# Side-chain swaps in a minibinder against a MarR family regulator

The target is a MarR family winged helix-turn-helix transcriptional regulator from Brevundimonas.

Target sequence: MIAGDRATQDANVQFAMQMGLAARLWRTATDQLAKSAGYEGCSLIPLYHLAAHPSGLTQVELSRRMRISESTVVRMLRPLAERGLISRTRMIGDGRARLVRLEPLGKEAMESFEPRAAALRSILLEGIGEEEIKRATSLLSALTERLSDYCKSEISMG

Starting binder sequence: MFENMSKEERHELLLELAKKYKNDPDMMEIVYPILDQFIKIHGDEMDADEKDEIMEEIFDIVDS

All structures and effects on binding described here are computed, not measured.

## Trial 1

The starting binder is the first template, meaning the best design so far. With p.Met55Ser, p.Asp60Tyr and p.Asp63Trp, its predicted affinity is much lower. In the template, Met55 rests against target Glu70, Ser71 and Val74, while Asp60 and Asp63 form salt bridges with target Arg78. The variant cannot be placed reliably, so its contacts are unknown, but lost packing and charge pairing are plausible causes.

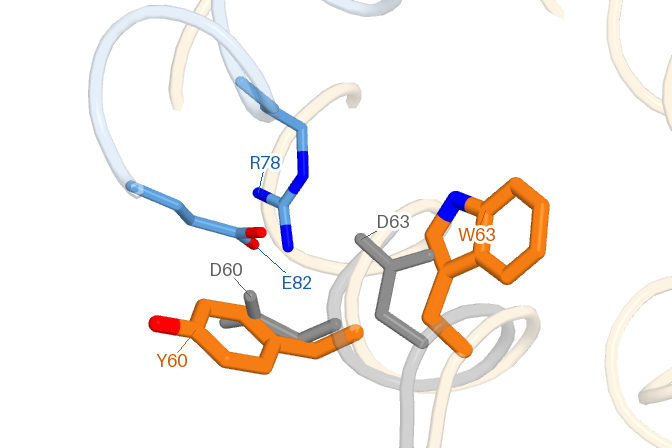
Swaps p.Asp63Trp and p.Asp60Tyr on the template's pose, with old side chains gray, new ones orange, and target Arg78 and Glu82 blue. Here and below, any dashes link polar atoms that lie close in one sampled model; the discussion ignores those that don't recur across predictions.

## Trial 2

Together, p.Asp36Tyr, p.Asp52Leu, p.Glu53Asn and p.Asp60Tyr are predicted to destabilize the complex greatly. Binder Asp36 hydrogen-bonds to target Ser69 and Ser71, and Asp52 engages target Gln59 and Arg98. No dependable pose emerges, perhaps because these swaps strip acids from a surface facing arginines.

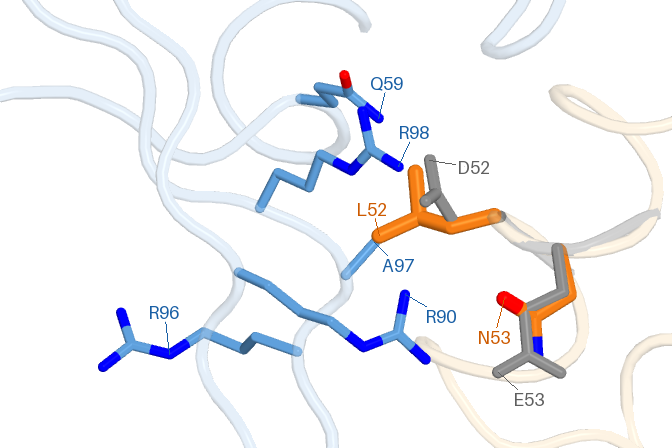
Swaps p.Asp52Leu and p.Glu53Asn, overlaid on the template near target Gln59, Arg90 and Arg98.

## Trial 3

The set p.Glu29Lys, p.Asp52Gln and p.Phe59Tyr is strongly disfavored by the calculation. The template's Phe59 lies against target Ser71, Val74, Arg75 and Arg78. An added hydroxyl may fit poorly there, and glutamine cannot keep Asp52's salt bridge, although the new geometry is uncertain.

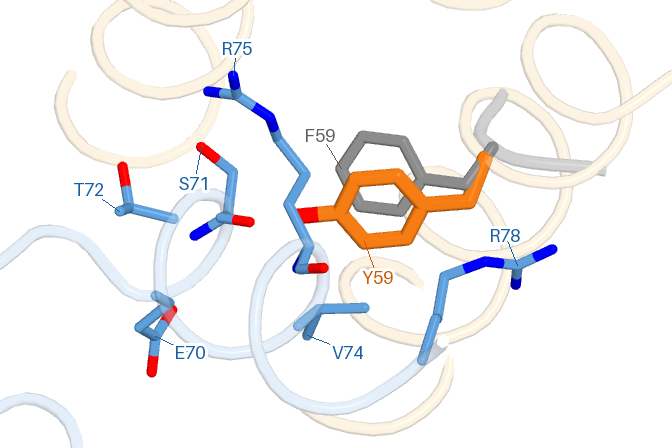
Swap p.Phe59Tyr on the template's pose, beside target Ser71, Val74, Arg75 and Arg78.

## Trial 4

With p.Glu29Leu, p.Tyr32Phe, p.Lys51Leu and p.Phe59Ala, the modelled interface deteriorates sharply. Alanine removes the binder's ring at 59, and leucine cannot replace Lys51's salt bridge to target Glu70. Either loss could explain why the variant finds no convincing position.

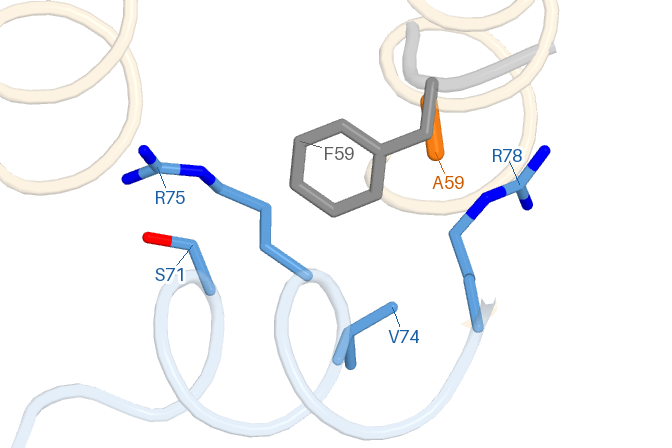
Swap p.Phe59Ala, superimposed on the template beside target Val74, Arg75 and Arg78.

## Trial 5

Combining p.Tyr32Leu, p.Leu35Ile, p.Asp60Glu and p.Asp63Glu is expected to hurt badly. Binder Tyr32 and Leu35 originally lean on target Arg75 and Ser71, respectively. The new contacts are unresolved, but charge is conserved, which suggests that shape and reach matter too.

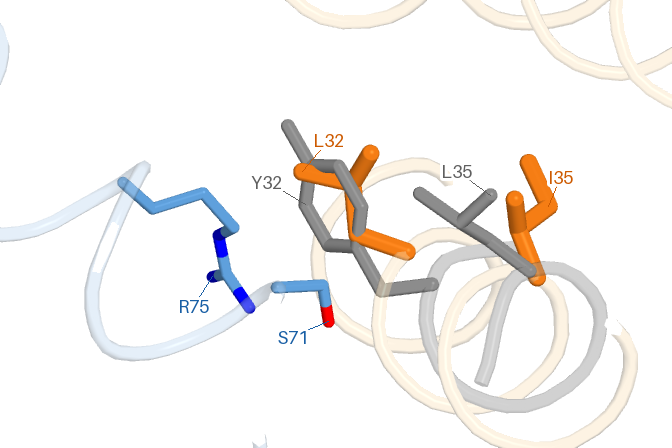
Swaps p.Tyr32Leu and p.Leu35Ile on the template's pose, with target Ser71 and Arg75.

## Trial 6

After p.Lys51Met, p.Met55Leu and p.Glu56Asp, predicted affinity is lower. The template's Glu56 pairs with target Arg78, Arg88 and Arg98. A shorter acid, altered packing at 55 or the missing charge at 51 might contribute; the pose is too uncertain to say.

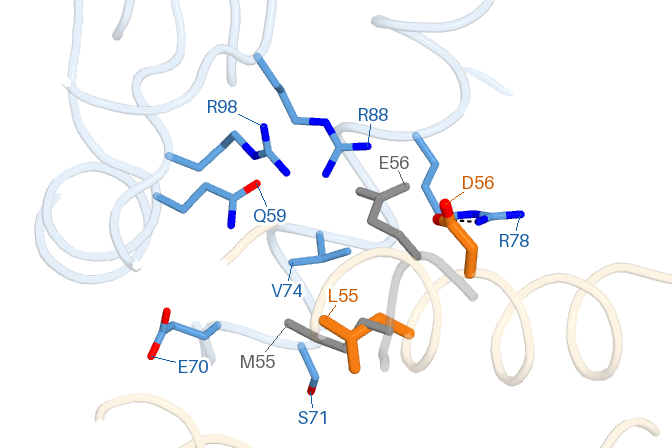
Swaps p.Glu56Asp and p.Met55Leu near target Val74, Arg78, Arg88 and Arg98.

## Trial 7

The swaps p.Ala48Val, p.Asp49Gly and p.Glu53Gln are disfavored by the calculation. Binder Ala48 makes a backbone hydrogen bond with target Gly95, and Asp49 pairs with target Arg90. Valine and glycine both suit helices less than alanine does and may unsettle the start of binder helix 3, though no trustworthy pose confirms this.

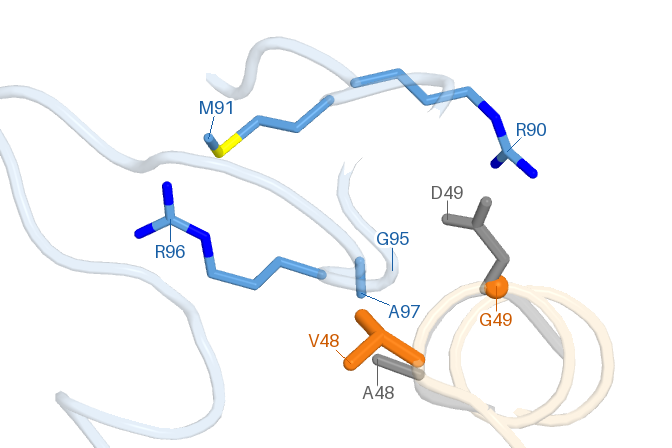
Swaps p.Ala48Val and p.Asp49Gly, overlaid on the template near target Arg90 and Gly95.

## Trial 8

Introducing p.Glu56Gln, p.Phe59Ala and p.Asp60Gln is predicted to destabilize the complex severely. Each original residue contacts target Arg78. The variant's placement is unclear, but neutral amides and a small methyl group probably offer that arginine little attraction or cover.

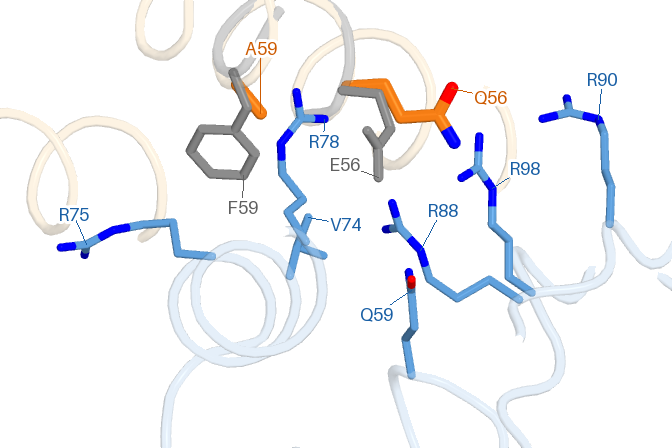
Swaps p.Phe59Ala and p.Glu56Gln on the template's pose, facing target Arg78, Arg88 and Arg98.

## Trial 9

With p.Met1Ser, p.Lys40Glu and p.Asp49Leu, the modelled interface improves greatly, and this design becomes the template. Binder position 49 trades its salt bridge to target Arg90 for packing against Arg90 and Arg96, plus a backbone hydrogen bond to Gly95. Arginine's hydrocarbon stem may make a good partner for leucine.

Nearby, binder Asp52 switches its salt bridge from target Arg98 to Arg90, and binder Asp47 meets target Gly95. The new Glu40 touches target Ile155, while Ser1 makes no lasting contact. No swap can be credited alone.

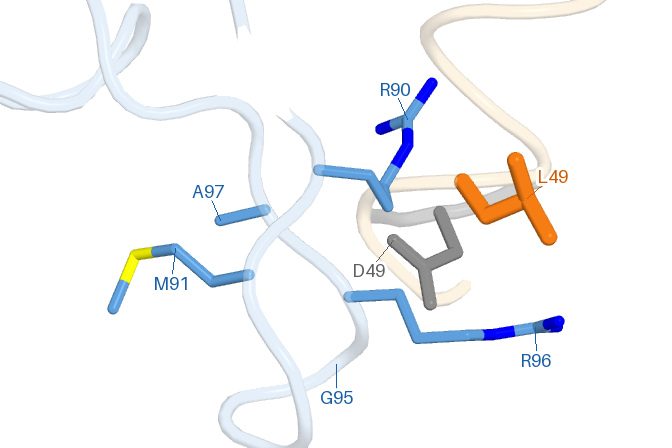
Swap p.Asp49Leu among target Arg90, Gly95 and Arg96.

## Trial 10

Applying p.Ala48Asp, p.Leu49Phe, p.Glu56Asp and p.Asp63Asn leaves predicted affinity far lower. Binder Ala48 and Leu49 fit against the target's Gly95–Ala97 loop, where these replacements may sit poorly, and Asn63 lacks the charge that attracted target Arg78. There is no reliable pose to test either idea.

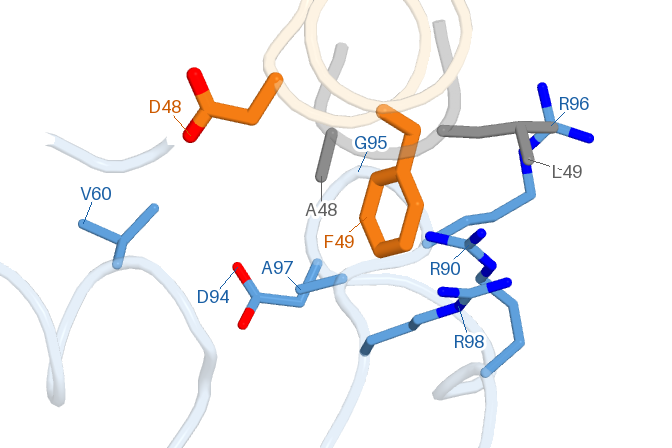
Swaps p.Leu49Phe and p.Ala48Asp, superimposed on the template near target Arg90, Gly95 and Ala97.

## Trial 11

The combination p.Ser1Gly, p.Glu40Lys, p.Leu49Asp and p.Glu57Lys is expected to hurt substantially. Binder Asp49 regains its salt bridge to target Arg90, but binder residues 47, 48 and 49 lose contacts with target Gly95. Lys40 still touches target Ile155, and binder positions 1 and 57 stay unengaged. This points toward Leu49 as valuable, although the added positive charge could also matter.

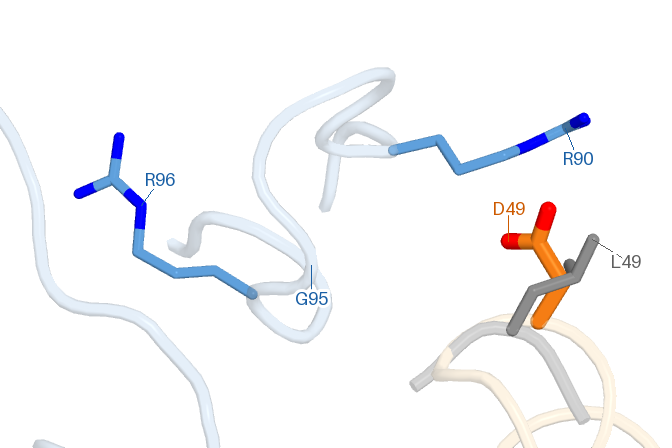
Swap p.Leu49Asp beside target Arg90, Gly95 and Arg96.

## Trial 12

Together, p.Met27Lys, p.Pro33Gly, p.Ile34Leu and p.Gln37Lys are predicted to stabilize the complex, and all pass into the template. These positions in binder helix 2 make no persistent target contact before or after, so contacts do not explain the gain. Removing a proline might relieve strain in the helix.

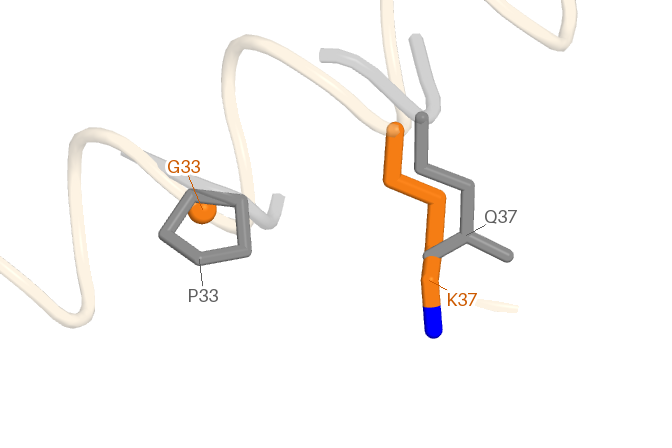
Swaps p.Gln37Lys and p.Pro33Gly, with no target residue close enough to draw.

## Trial 13

Under p.Leu49Thr, p.Lys51Asn, p.Asp52Ser and p.Glu56Tyr, the modelled interface deteriorates markedly. Binder Lys51, Asp52 and Glu56 all form salt bridges that neutral replacements cannot make. Losing them, along with leucine's bulk, may be why no clear binding arrangement appears.

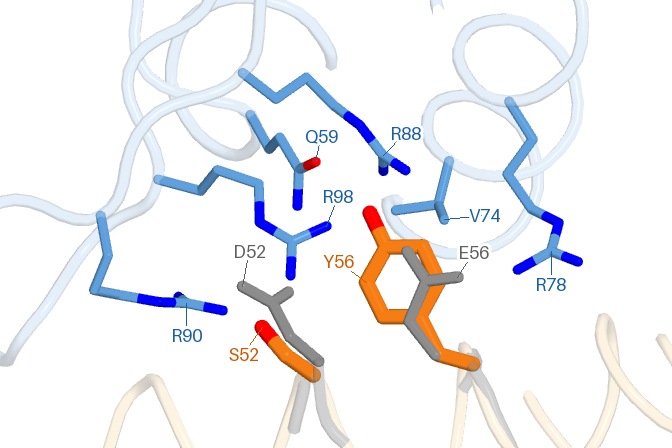
Swaps p.Glu56Tyr and p.Asp52Ser on the template's pose, near target Gln59, Arg88, Arg90 and Arg98.

## Trial 14

The swaps p.Phe59Asp, p.Asp60Asn and p.Asp63Glu are heavily disfavored by the calculation. They keep the net charge facing target Arg78 but remove the binder's aromatic ring. Although the new contacts are unknown, this suggests that charge alone does not satisfy this patch.

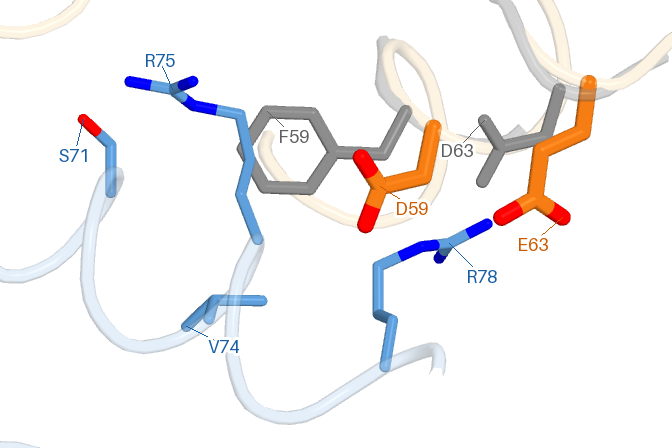
Swaps p.Phe59Asp and p.Asp63Glu, overlaid on the template by target Val74, Arg75 and Arg78.

## Trial 15

With p.Glu29Ala, p.Ala48His, p.Leu49His and p.Glu56Asp, predicted affinity is about the same, and the template is kept. Binder His48 retains the backbone bond to target Gly95 and adds contact with Val60. Binder His49 still lies against target Arg90 and Arg96, and hydrogen-bonds to Arg90.

The shorter Asp56 holds target Arg78 and Arg98 but loses Arg88, while Ala29 gives up a glancing contact with target Arg75. Gains and losses may cancel, so Asp56 need not be the cause of the declines in trials 6 and 10.

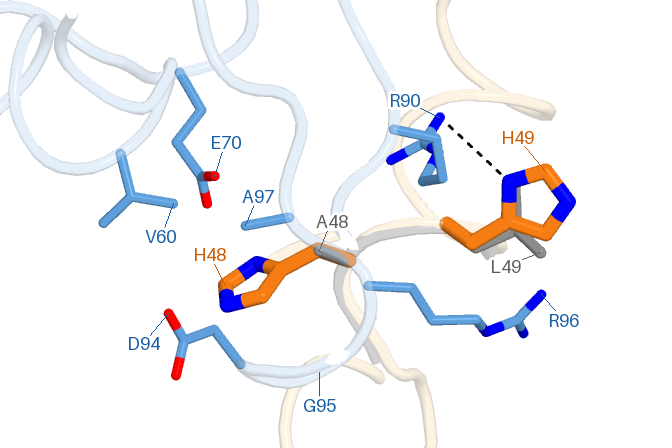
Swaps p.Ala48His and p.Leu49His with target Val60, Arg90, Gly95 and Arg96.

## Trial 16

Making p.Ile39Lys, p.Ala48His and p.Asp52Glu is expected to hurt greatly. The variant has no credible pose. Because His48 is tolerated in trial 15, suspicion falls on the other swaps: Lys39 puts charge where isoleucine only grazes target Glu70, and Glu52 may be too long for aspartate's fit with target Gln59 and Arg90.

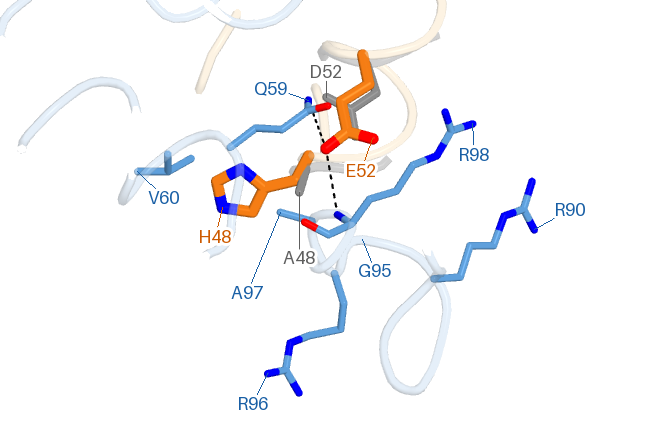
Swaps p.Asp52Glu and p.Ala48His near target Gln59, Val60 and Arg90.

## Trial 17

The set p.Tyr32Phe, p.Asp47Leu, p.Glu56Asp and p.Phe59His is predicted to destabilize the complex strongly. Leucine cannot keep binder Asp47's salt bridge to target Arg96, and histidine offers target Val74 a smaller, more polar ring. Both are possible causes, but the variant's contacts remain undetermined.

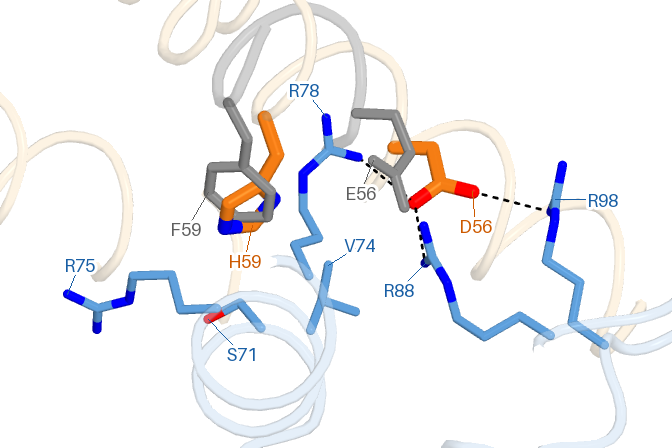
Swaps p.Phe59His and p.Glu56Asp beside target Val74, Arg78, Arg88 and Arg98.

## What this target wants from a binder

The best design comes from trial 12, with far higher predicted affinity than the start. It carries p.Met1Ser, p.Met27Lys, p.Pro33Gly, p.Ile34Leu, p.Gln37Lys, p.Lys40Glu and p.Asp49Leu.

Final binder sequence: SFENMSKEERHELLLELAKKYKNDPDKMEIVYGLLDKFIEIHGDEMDALEKDEIMEEIFDIVDS

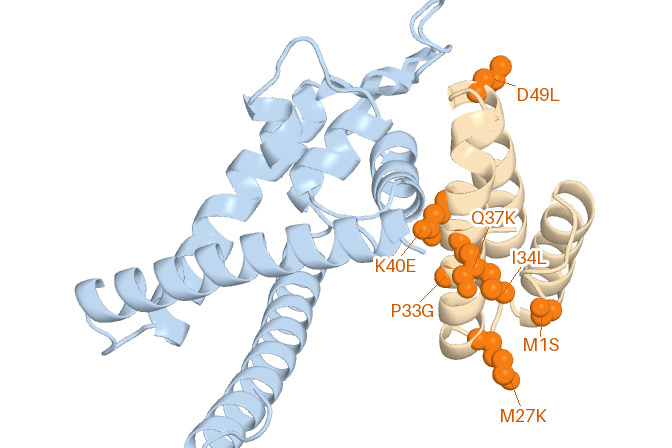
The final complex, with the target pale blue, the binder pale orange and side chains changed from the start as orange spheres.

The predictions favor binder acids facing target arginines: Asp47 at Arg96, Asp52 at Arg90, Glu56 among Arg78, Arg88 and Arg98, and Asp60 and Asp63 at Arg78. Binder Lys51 complements target Glu70, and Asp36 hydrogen-bonds to target Ser69 and Ser71.

They also favor aromatic or nonpolar side chains at binder Tyr32, Leu35, Met55 and Phe59, covering the target helix around Ser71, Val74 and Arg75. Beside the target's Gly95 loop, binder Ala48 and Leu49 fit well, and a histidine pair is tolerated.

The calculation disfavors designs that neutralize the acids facing target Arg78, or that replace binder Phe59 or Asp52 even with similar residues. Since every trial combines swaps, these preferences are firmer for groups of residues than for any single position.